Substitutions in a nanobody against a Sphingomonas glutamyl-tRNA amidotransferase

The surface this nanobody covers is helical, with leucine, isoleucine, methionine and alanine side chains set among charged and polar ones. It belongs to a glutamyl-tRNA amidotransferase from an unclassified Sphingomonas, and the sequence used here may be a single domain of that protein.

Target sequence: MAIIIDITDKLTLLRRARRLAKDVQRSQLRMAQGLLQATEDEVKRQMQVLCDQEAGKDEVDAAIEIMPLLTKLLLQRREKLGRLEAEFLGNPYGDVEEE

Starting nanobody: DVQLVESGGGSVQAGGSLRLSCAASGKTSSIYEMGWFRQAPGKEREGVAAGSTSSGSTYYADSVKGRFTVSLDNAENTVYLQMNSLKPEDTALYYCAAVDLRYRGGDSPENFHYWGQGTQVTVSS

Predicted complex (target, then binder):
């Protein structure tokens, strides 16, 4: 096998490995986005209980109790997503499709 | 503190099914989400499926959508993962994990605060 062909095969394998690493980062990012969305949806649901004039006292009391805890989780998930986004955008090897 | 114990792992042929269980014990009253992660040898851990104990909302990784179903039994503090149409690529150590809204520790993987020891799933062709 010619040396030039061998070097080309190694470069192709390196590009595949770098693309797979970017795909792993993308998968982690998507899961974090989904978990953040779930927390946002729960905050919205609890806010709807607080704004519903037909809601019972026990429902409203529960929403008031849980809202600070949900807000803490929301902020943590936003921070985690921000870190993952920065890592994803800072990885130059995953953008091999563009020059 | 919360303890998570997985069970139901094992070996199965491709196309088969398995059902994983994870029971939570201890101070479980503020457990808000439970889910499943997996790690194959030489790969990073990835999320598989998760569900909210409050709303019943569920999330799935793209690679398992339509094949896996997560469900929660809030009365038993247990999460299940029904795995259908299994592929060799699903071979991994599967971890149960839980989110505790009142968790006071530091940073935790994926913002999940408690983790089980894992149960092995092996899918042969």
């Amino acid at each position: 096998m010619a040396i030039i062909i061998d070097i080309t095969d190694k470069l192709t394998l390196l590009r595949r490995a770098r693309r797979l690493a970017k795909d792993v980062q993308r998968s982690q990012l998507r899961m974090a986005q989904g978990l953040l969305q779930a927390t946002e949806d729960e905050v919205k649901r609890q806010m709807q209980v607080l704004c519903d004039q037909e809601a019972g006292k026990d429902e409203v009391d529960a929403a008031i109790e849980i809202m600070p805890l949900l807000t803490k989780l929301l902020l943590q998930r936003r921070e985690k997503l921000g870190r993952l986004e920065a890592e994803f955008l800072g990885n130059p090897y995953g953008d091999v499709e563009e020059e | 503190d919360v303890q998570l114990v997985e069970s139901g792992g094992g070996s199965v042929q491709a196309g088969g099914s398995l059902r994983l269980s994870c029971a939570a014990s201890g101070k479980t009253s503020s457990i808000y989400e439970m889910g499943w992660f997996r790690q194959a040898p030489g790969k990073e851990r990835e999320g598989v499926a998760a569900g909210s104990t409050s709303s019943g909302s569920t999330y799935y990784a793209d690679s398992v959508k339509g094949r896996f179903t997560v469900s929660l039994d809030n009365a038993e503090n247990t999460v299940y993962l029904q795995m259908n149409s299994l592929k060799p690529e699903d071979t991994a150590l599967y971890y149960c994990a839980a989110v505790d809204l009142r968790y006071r520790g530091g940073d935790s993987p994926e913002n999940f605060h408690y983790w089980g020891q894992g149960t092995q799933v092996t899918v042969s062709s």

All structures and outcomes described here are computed predictions, and none has been checked by experiment. Residues are numbered sequentially along each chain, without an antibody numbering scheme. Each mutant is made from, and compared with, the parent sequence, meaning the best design so far.

In the starting model, all three binding loops reach the target. In CDR1, Tyr32 rests against target Glu42 and Leu70, and Glu33 forms a salt bridge with target Arg77. In CDR2, Ser54 hydrogen-bonds to target Glu42, and Tyr59 covers target Gly34 and Ala38. In CDR3, Leu101 sits among target Ile66, Leu69, Leu70 and Leu73, while Arg102 pairs with target Glu65.

The first mutant has phenylalanine in place of Ala50 in CDR2. The predicted effect is that binding gets neither stronger nor weaker. Alanine only grazes target Met31 and Leu35, whereas the ring lies against both. Hydrophobic neighbors suit phenylalanine, but the added contact brings no evident benefit, and the parent sequence stays as it is.

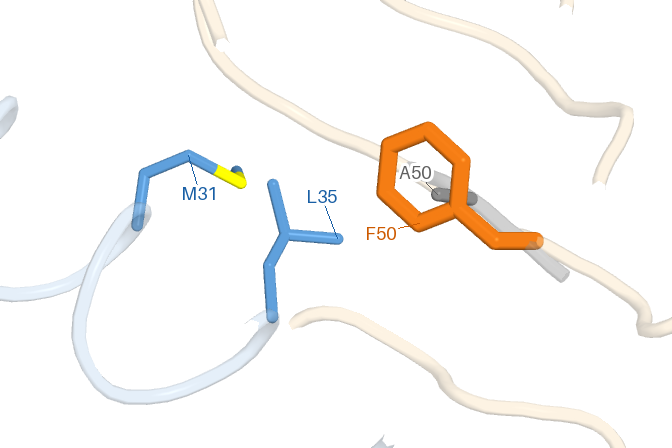
Phenylalanine in place of binder Ala50 beside target Met31 and Leu35, with the old side chain gray, the new one orange and target residues blue. Here and below, any dashes link polar atoms that lie close in one sampled model; the text counts only contacts that most of the models share.

Next come isoleucine in place of Val99 and phenylalanine in place of His113, both in CDR3. My prediction is that the pair weakens binding. In the parent sequence, Val99 leans on target Leu73 and His113 has no lasting target contact. The mutant cannot be placed reliably on the target, so its contacts cannot show which substitution is responsible. Neither is kept.

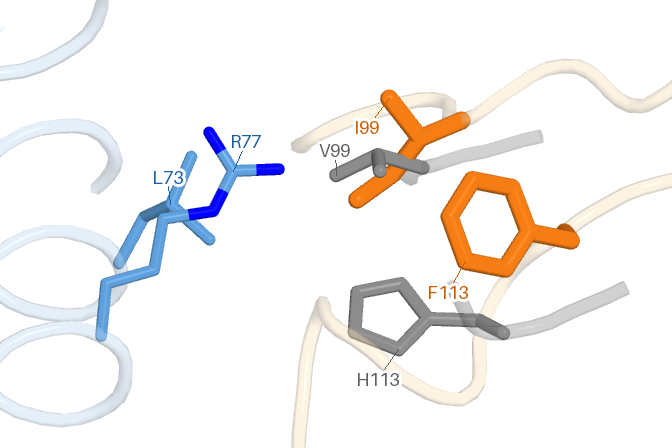
Isoleucine in place of binder Val99 and phenylalanine in place of His113, with target Leu73 and Arg77.

The mutant with glutamate in place of Pro109 in CDR3 is expected to bind about as well as the parent sequence. Proline brushes target Lys80, and an acid could in principle pair with that lysine, but the modelled glutamate finds no stable partner on the target. A nearby opposite charge does not guarantee a salt bridge. Proline stays.

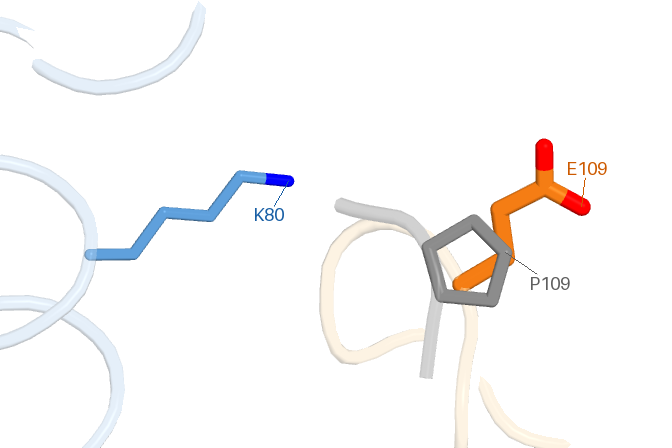
Glutamate in place of binder Pro109, with target Lys80.

With proline in place of Gly106 in CDR3, the predicted effect is that binding gets stronger. Neither residue holds a contact with the target, but the interface shifts elsewhere. Framework Asp62 and Ser63 gain backbone hydrogen bonds to target Ser27, while binder Tyr32, Val99 and Leu101 lose packing against target Leu70, Leu73 and Leu69, respectively. Proline restricts a backbone that glycine leaves flexible, so it may steady a useful loop shape. This mutant becomes the parent sequence.

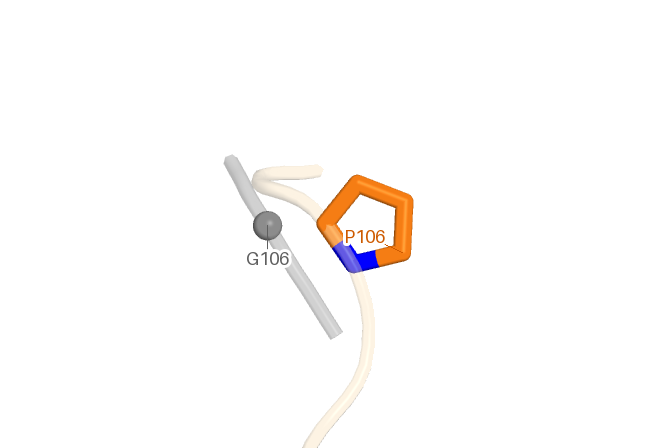
Proline in place of binder Gly106, with the old binder laid onto the new pose and no target residue close enough to draw.

Another CDR3 mutant combines glycine in place of Tyr103 with alanine in place of Phe112. I expect this to weaken binding greatly. Tyr103 lightly touches target Leu69, and Phe112 skims target Leu35 and Arg77. The small replacements keep none of these contacts, and binder Asp107 loses its salt bridge to target Lys72, although binder Tyr32 and Leu101 gain packing. One or both rings may support the loop itself. The mutant is discarded.

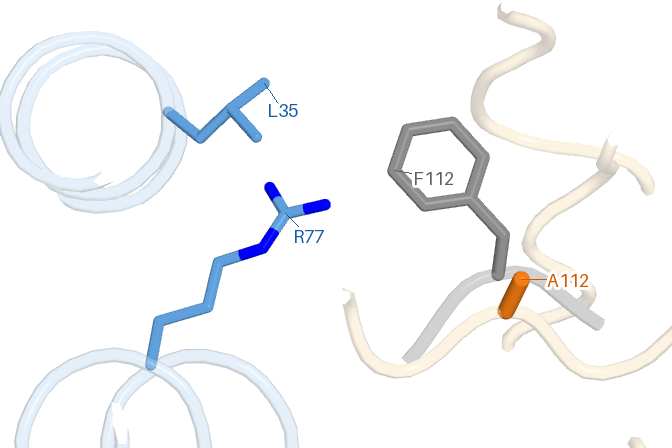
Alanine in place of binder Phe112, with target Leu35 and Arg77.

The mutant with asparagine in place of Arg102 and histidine in place of Phe112, both in CDR3, is predicted to bind far less avidly than the parent sequence. Arginine lies against target Glu65 and forms a salt bridge with it, whereas the shorter, neutral asparagine only grazes target Leu69. Histidine keeps a faint contact with target Arg77 but loses target Leu35. The missing charge pair is a plausible cause, though histidine may contribute. Both are dropped.

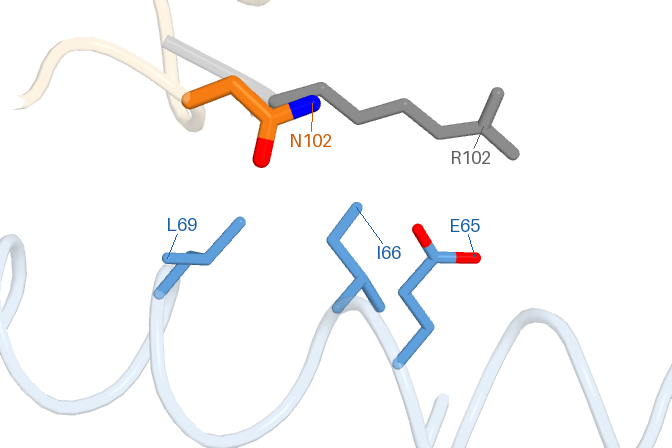
Asparagine in place of binder Arg102, with target Glu65, Ile66 and Leu69.

In CDR2, lysine in place of Ala50 comes with tryptophan in place of Ser54. The computed effect is that binding gets much weaker. No dependable model of the complex emerges. Lysine would bring a charge beside hydrophobic target Met31 and Leu35, and tryptophan would put a bulky ring where a small hydroxyl bonds to target Glu42. Either could be costly, and neither is kept.

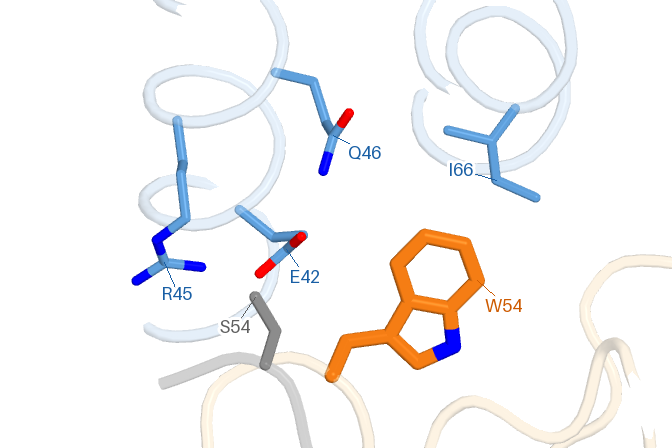
Tryptophan in place of binder Ser54, with target Glu42, Arg45, Gln46 and Ile66.

Now consider tyrosine in place of Glu33 in CDR1. My prediction is that it weakens binding severely. Glutamate forms a salt bridge with target Arg77, which the larger, neutral tyrosine cannot reproduce, and the mutant's position on the target becomes uncertain. Because this substitution comes alone, the loss can be assigned to it, whether through charge, bulk or both. Glutamate stays.

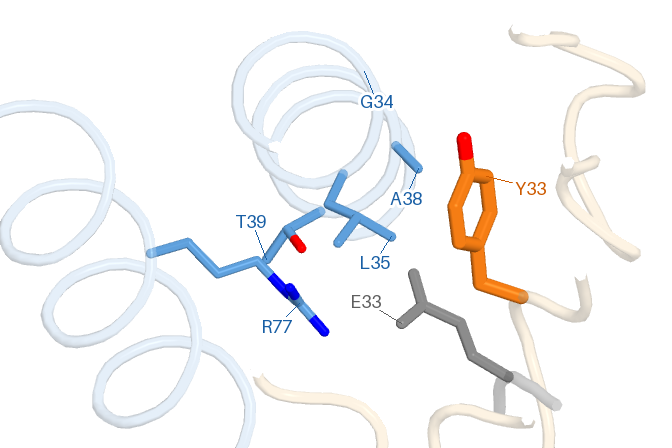
Tyrosine in place of binder Glu33, with target Gly34, Leu35, Ala38, Thr39 and Arg77.

With threonine in place of Ser54 in CDR2 and leucine in place of Tyr103 in CDR3, the nanobody is expected to bind far less avidly than the parent sequence. Threonine preserves the hydrogen bond to target Glu42, while leucine gives up a marginal contact with target Leu69. The framework hydrogen bonds to target Ser27 also disappear, and packing shifts elsewhere. The local changes hardly explain so large a loss, and the pair is set aside.

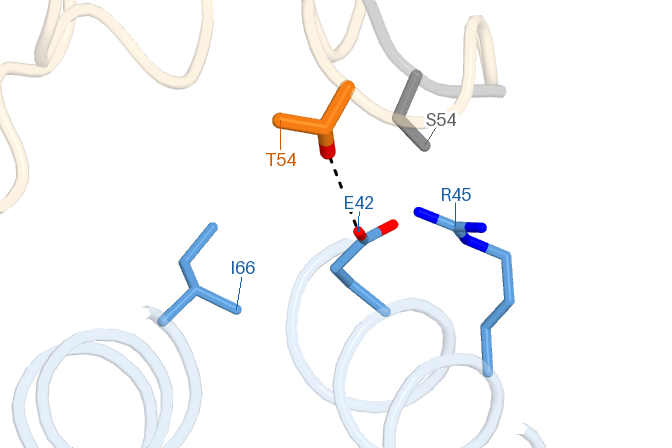
Threonine in place of binder Ser54, with target Glu42, Arg45 and Ile66.

The predicted effect of tryptophan in place of Leu101 in CDR3 is that binding gets weaker. Leucine nestles against target Ile66 and Leu70, but tryptophan retains only Ile66, and neighboring binder Arg102 loses its packing against target Glu65. This hydrophobic patch seems to fit a compact, branched side chain better than a broad ring. Leucine stays.

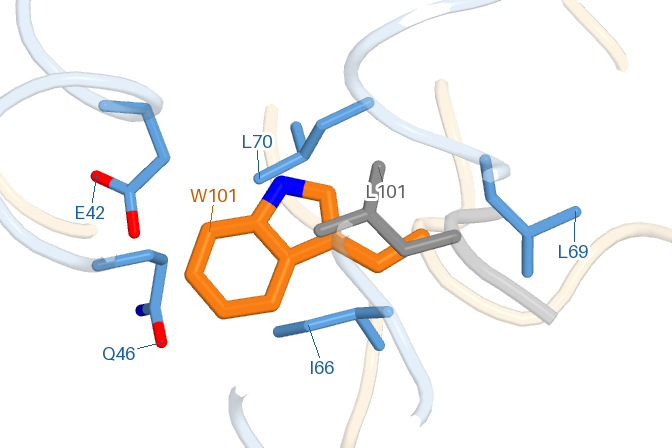
Tryptophan in place of binder Leu101, with target Glu42, Gln46, Ile66, Leu69 and Leu70.

The next mutant has tyrosine in place of Val99 and proline in place of Tyr103, both in CDR3. I expect the combination to weaken binding greatly. In the parent sequence, Val99 just reaches target Leu73 and Arg77, and Tyr103 brushes target Leu69. Tyrosine might crowd its neighbors, or proline might distort the loop, but without a trustworthy bound structure these remain guesses. Neither is kept.

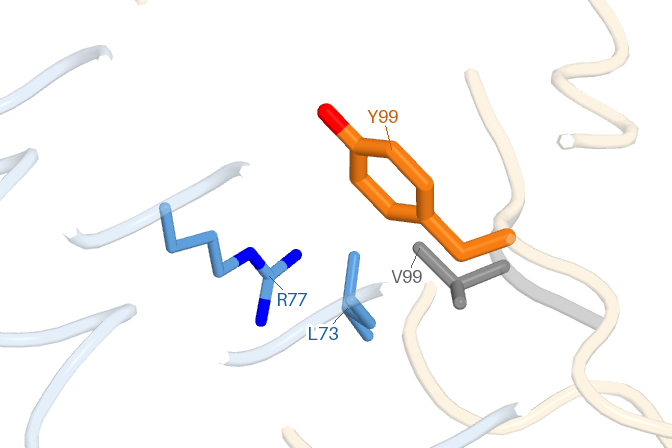
Tyrosine in place of binder Val99, with target Leu73 and Arg77.

A CDR3 mutant with methionine in place of Asp100 and leucine in place of Asn111 is predicted to bind far less avidly than the parent sequence. Asp100 has only a glancing contact with target Leu69, while Asn111 rests on target Gln76 and hydrogen-bonds to it. A leucine side chain cannot make that bond, which may matter, but the mutant settles into no clear binding position. It is discarded.

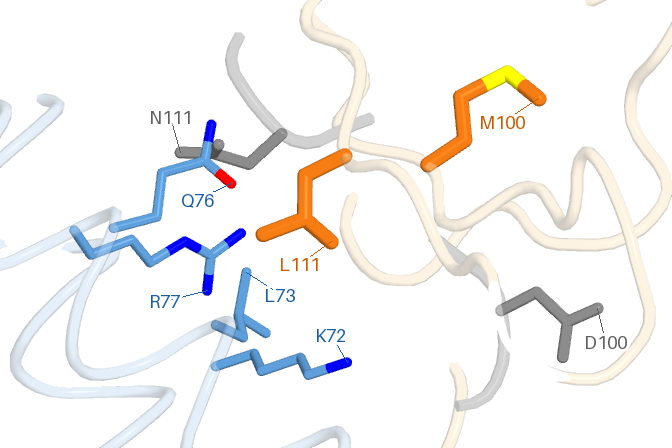
Leucine in place of binder Asn111 and methionine in place of Asp100, with target Lys72, Leu73, Gln76 and Arg77.

Serine in place of Glu33 in CDR1 is paired with leucine in place of Asp100 in CDR3. The computed effect is that binding gets much weaker. The complex is again too uncertain to interpret. Serine cannot form the salt bridge to target Arg77, and the earlier tyrosine result also fits a need for that charge. Losing the binder's aspartate near target Leu69 may add to the cost. Both acids stay.

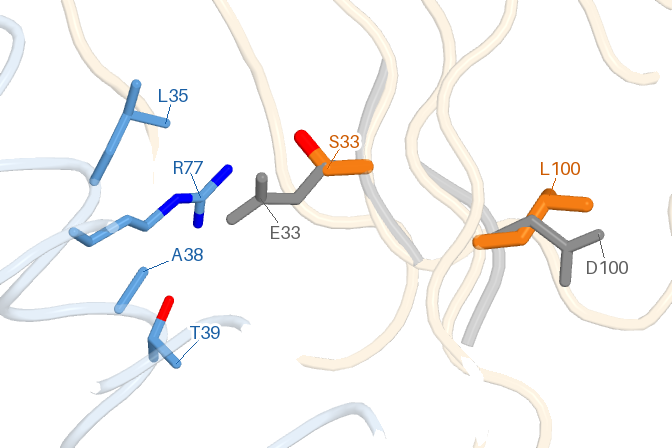
Serine in place of binder Glu33 and leucine in place of Asp100, laid onto the earlier design's pose, with target Leu35, Ala38, Thr39 and Arg77.

Next are phenylalanine in place of Tyr59 in CDR2 and aspartate in place of Asn111 in CDR3. My prediction is that together they strengthen binding. Phenylalanine still covers target Gly34 and Ala38 and now reaches target Leu35. Aspartate trades the contact with target Gln76 for salt bridges to target Arg77 and Lys80, while binder Glu110 loses its own bridge to that lysine. The backbone of binder Ser108 picks up target Gln76, and binder Val99 regains its packing on target Leu73. A nonpolar ring on a nonpolar patch and an acid beside basic residues both make chemical sense, but their shares cannot be separated. Both enter the parent sequence.

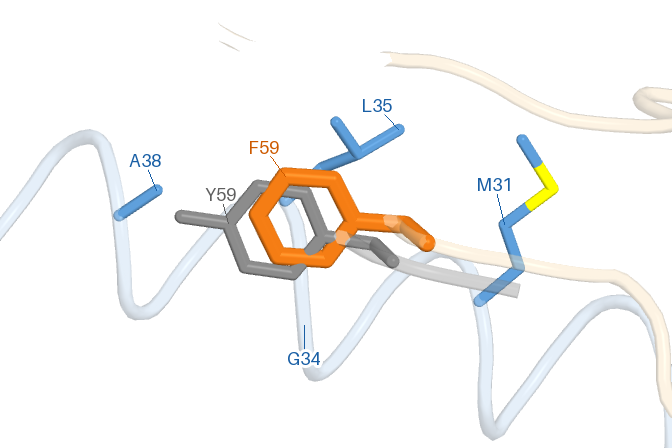
Phenylalanine in place of binder Tyr59, with target Met31, Gly34, Leu35 and Ala38.

The mutant with phenylalanine in place of Tyr103 in CDR3 is expected to bind about as well as the parent sequence. The light touch on target Leu69 vanishes, so both that contact and the hydroxyl appear dispensable. The ring may matter more, since every mutant lacking it fares badly, though each carries a second substitution. Tyrosine stays.

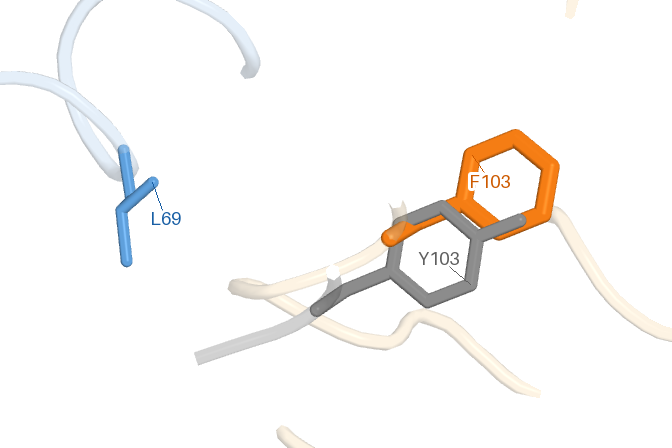
Phenylalanine in place of binder Tyr103, with target Leu69.

With glycine in place of Ser30 in CDR1 and tryptophan in place of Phe112 in CDR3, the predicted effect is that binding gets stronger. Neither serine nor glycine holds a target contact, and tryptophan skims target Leu35 and Arg77 just as phenylalanine does. The contacts therefore do not explain the gain, which might come from loop shape or packing within the nanobody. Both substitutions are carried forward.

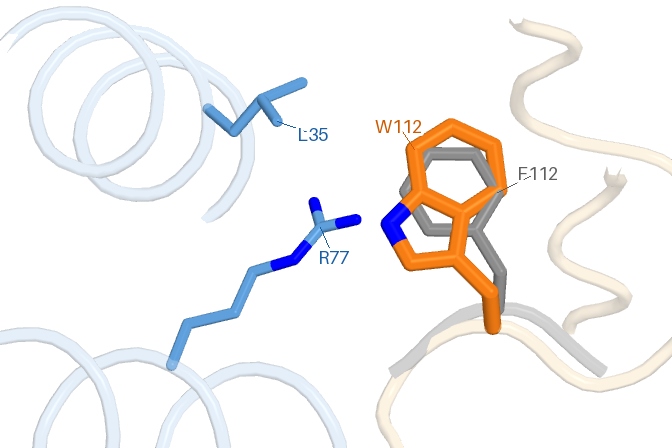
Tryptophan in place of binder Phe112, with target Leu35 and Arg77.

Another mutant has glutamate in place of Tyr32 in CDR1 and aspartate in place of Phe59 in CDR2. I expect this to weaken binding greatly. In the parent sequence, Tyr32 hydrogen-bonds to the backbone of target Ala38 and lies against target Glu42 and Leu73, while Phe59 covers target Met31, Gly34, Leu35 and Ala38. The mutant cannot be positioned with confidence. Its glutamate could be repelled by target Glu42, and its aspartate would face a nonpolar patch. Neither is kept.

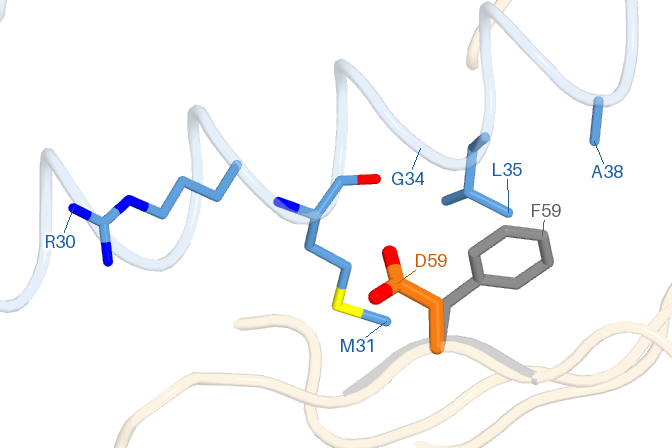
Aspartate in place of binder Phe59, laid onto the earlier design's pose, with target Arg30, Met31, Gly34, Leu35 and Ala38.

The CDR3 mutant with alanine in place of Ser108 and leucine in place of Trp112 is predicted to bind far less avidly than the parent sequence. The backbone hydrogen bond from Ser108 to target Gln76 is lost, as are tryptophan's slight contacts with target Leu35 and Arg77. Among other shifts, binder Tyr32 loses its bond to target Ala38. Alanine has the same backbone groups as serine, so the loop has probably moved, through either substitution. The pair is dropped.

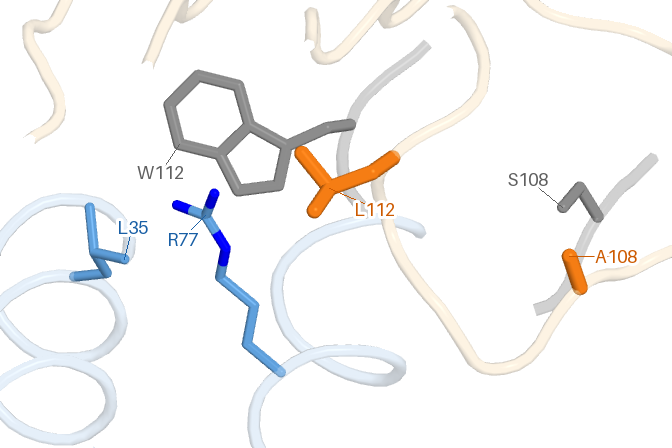
Alanine in place of binder Ser108 and leucine in place of Trp112, with target Leu35 and Arg77.

With phenylalanine in place of Tyr32 in CDR1 and isoleucine in place of Phe59 in CDR2, the computed effect is that binding gets neither stronger nor weaker. Phenylalanine loses the hydrogen bond to target Ala38 but still lies against target Glu42 and Leu73. Isoleucine covers target Met31, Gly34 and Leu35 without reaching Ala38, and binder Trp112 settles more firmly on target Leu35. Both positions seem to tolerate these nonpolar replacements. The parent sequence is retained.

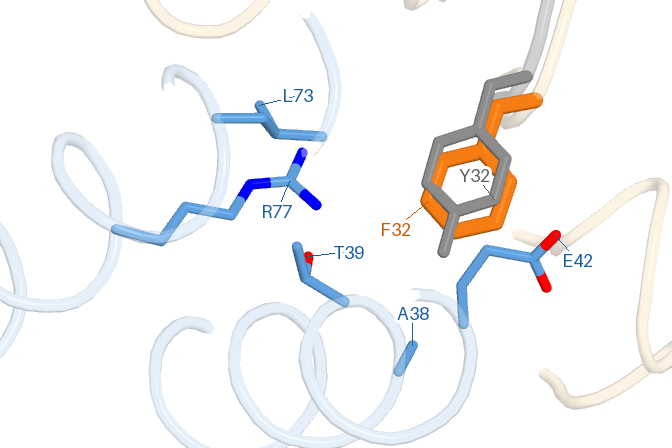
Phenylalanine in place of binder Tyr32, with target Ala38, Thr39, Glu42, Leu73 and Arg77.

The best design overall carries glycine in place of Ser30, phenylalanine in place of Tyr59, proline in place of Gly106, aspartate in place of Asn111 and tryptophan in place of Phe112. It is predicted to bind far better than the starting nanobody, and its interface is modelled with confidence.

Final nanobody: DVQLVESGGGSVQAGGSLRLSCAASGKTSGIYEMGWFRQAPGKEREGVAAGSTSSGSTFYADSVKGRFTVSLDNAENTVYLQMNSLKPEDTALYYCAAVDLRYRGPDSPEDWHYWGQGTQVTVSS

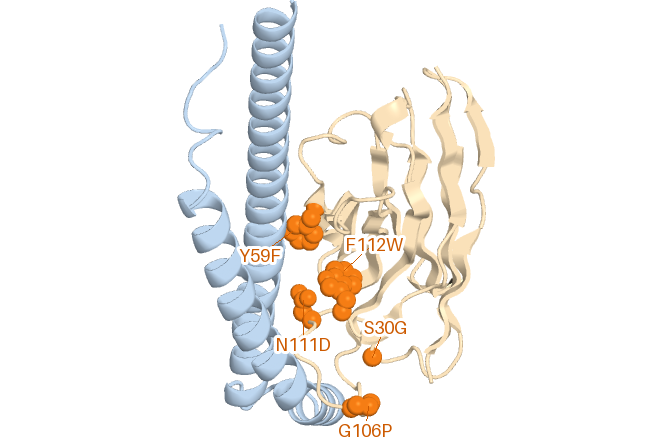
The whole final complex, with the target pale blue, the binder pale orange and the side chains that differ from the start as orange spheres.

Against this target, the predictions favor well-fitted nonpolar side chains flanked by complementary charges. Binder position 59 suits a hydrophobic residue, phenylalanine or perhaps isoleucine, over target Met31, Gly34 and Leu35. Position 101 prefers leucine to tryptophan against target Ile66, Leu69 and Leu70, and position 32 suits an aromatic ring beside target Glu42 and Leu73. The favored charges are Glu33 facing target Arg77, Asp111 facing target Arg77 and Lys80, and Arg102 facing target Glu65, though only Glu33 is tested alone. Binder Asp62 and Asp107 add salt bridges to target Arg30 and Lys72, while Ser54 and the Ser108 backbone hydrogen-bond to target Glu42 and Gln76.

The predictions also favor CDR3 residues that have little or no target contact: proline at 106 and, on the less direct evidence of paired substitutions, aspartate at 100 and aromatic rings at 103 and 112. They argue against removing those rings, breaking the salt bridges of binder Glu33 and Arg102, placing charges against the nonpolar patch around target Leu35, or assuming that a larger side chain will fit better.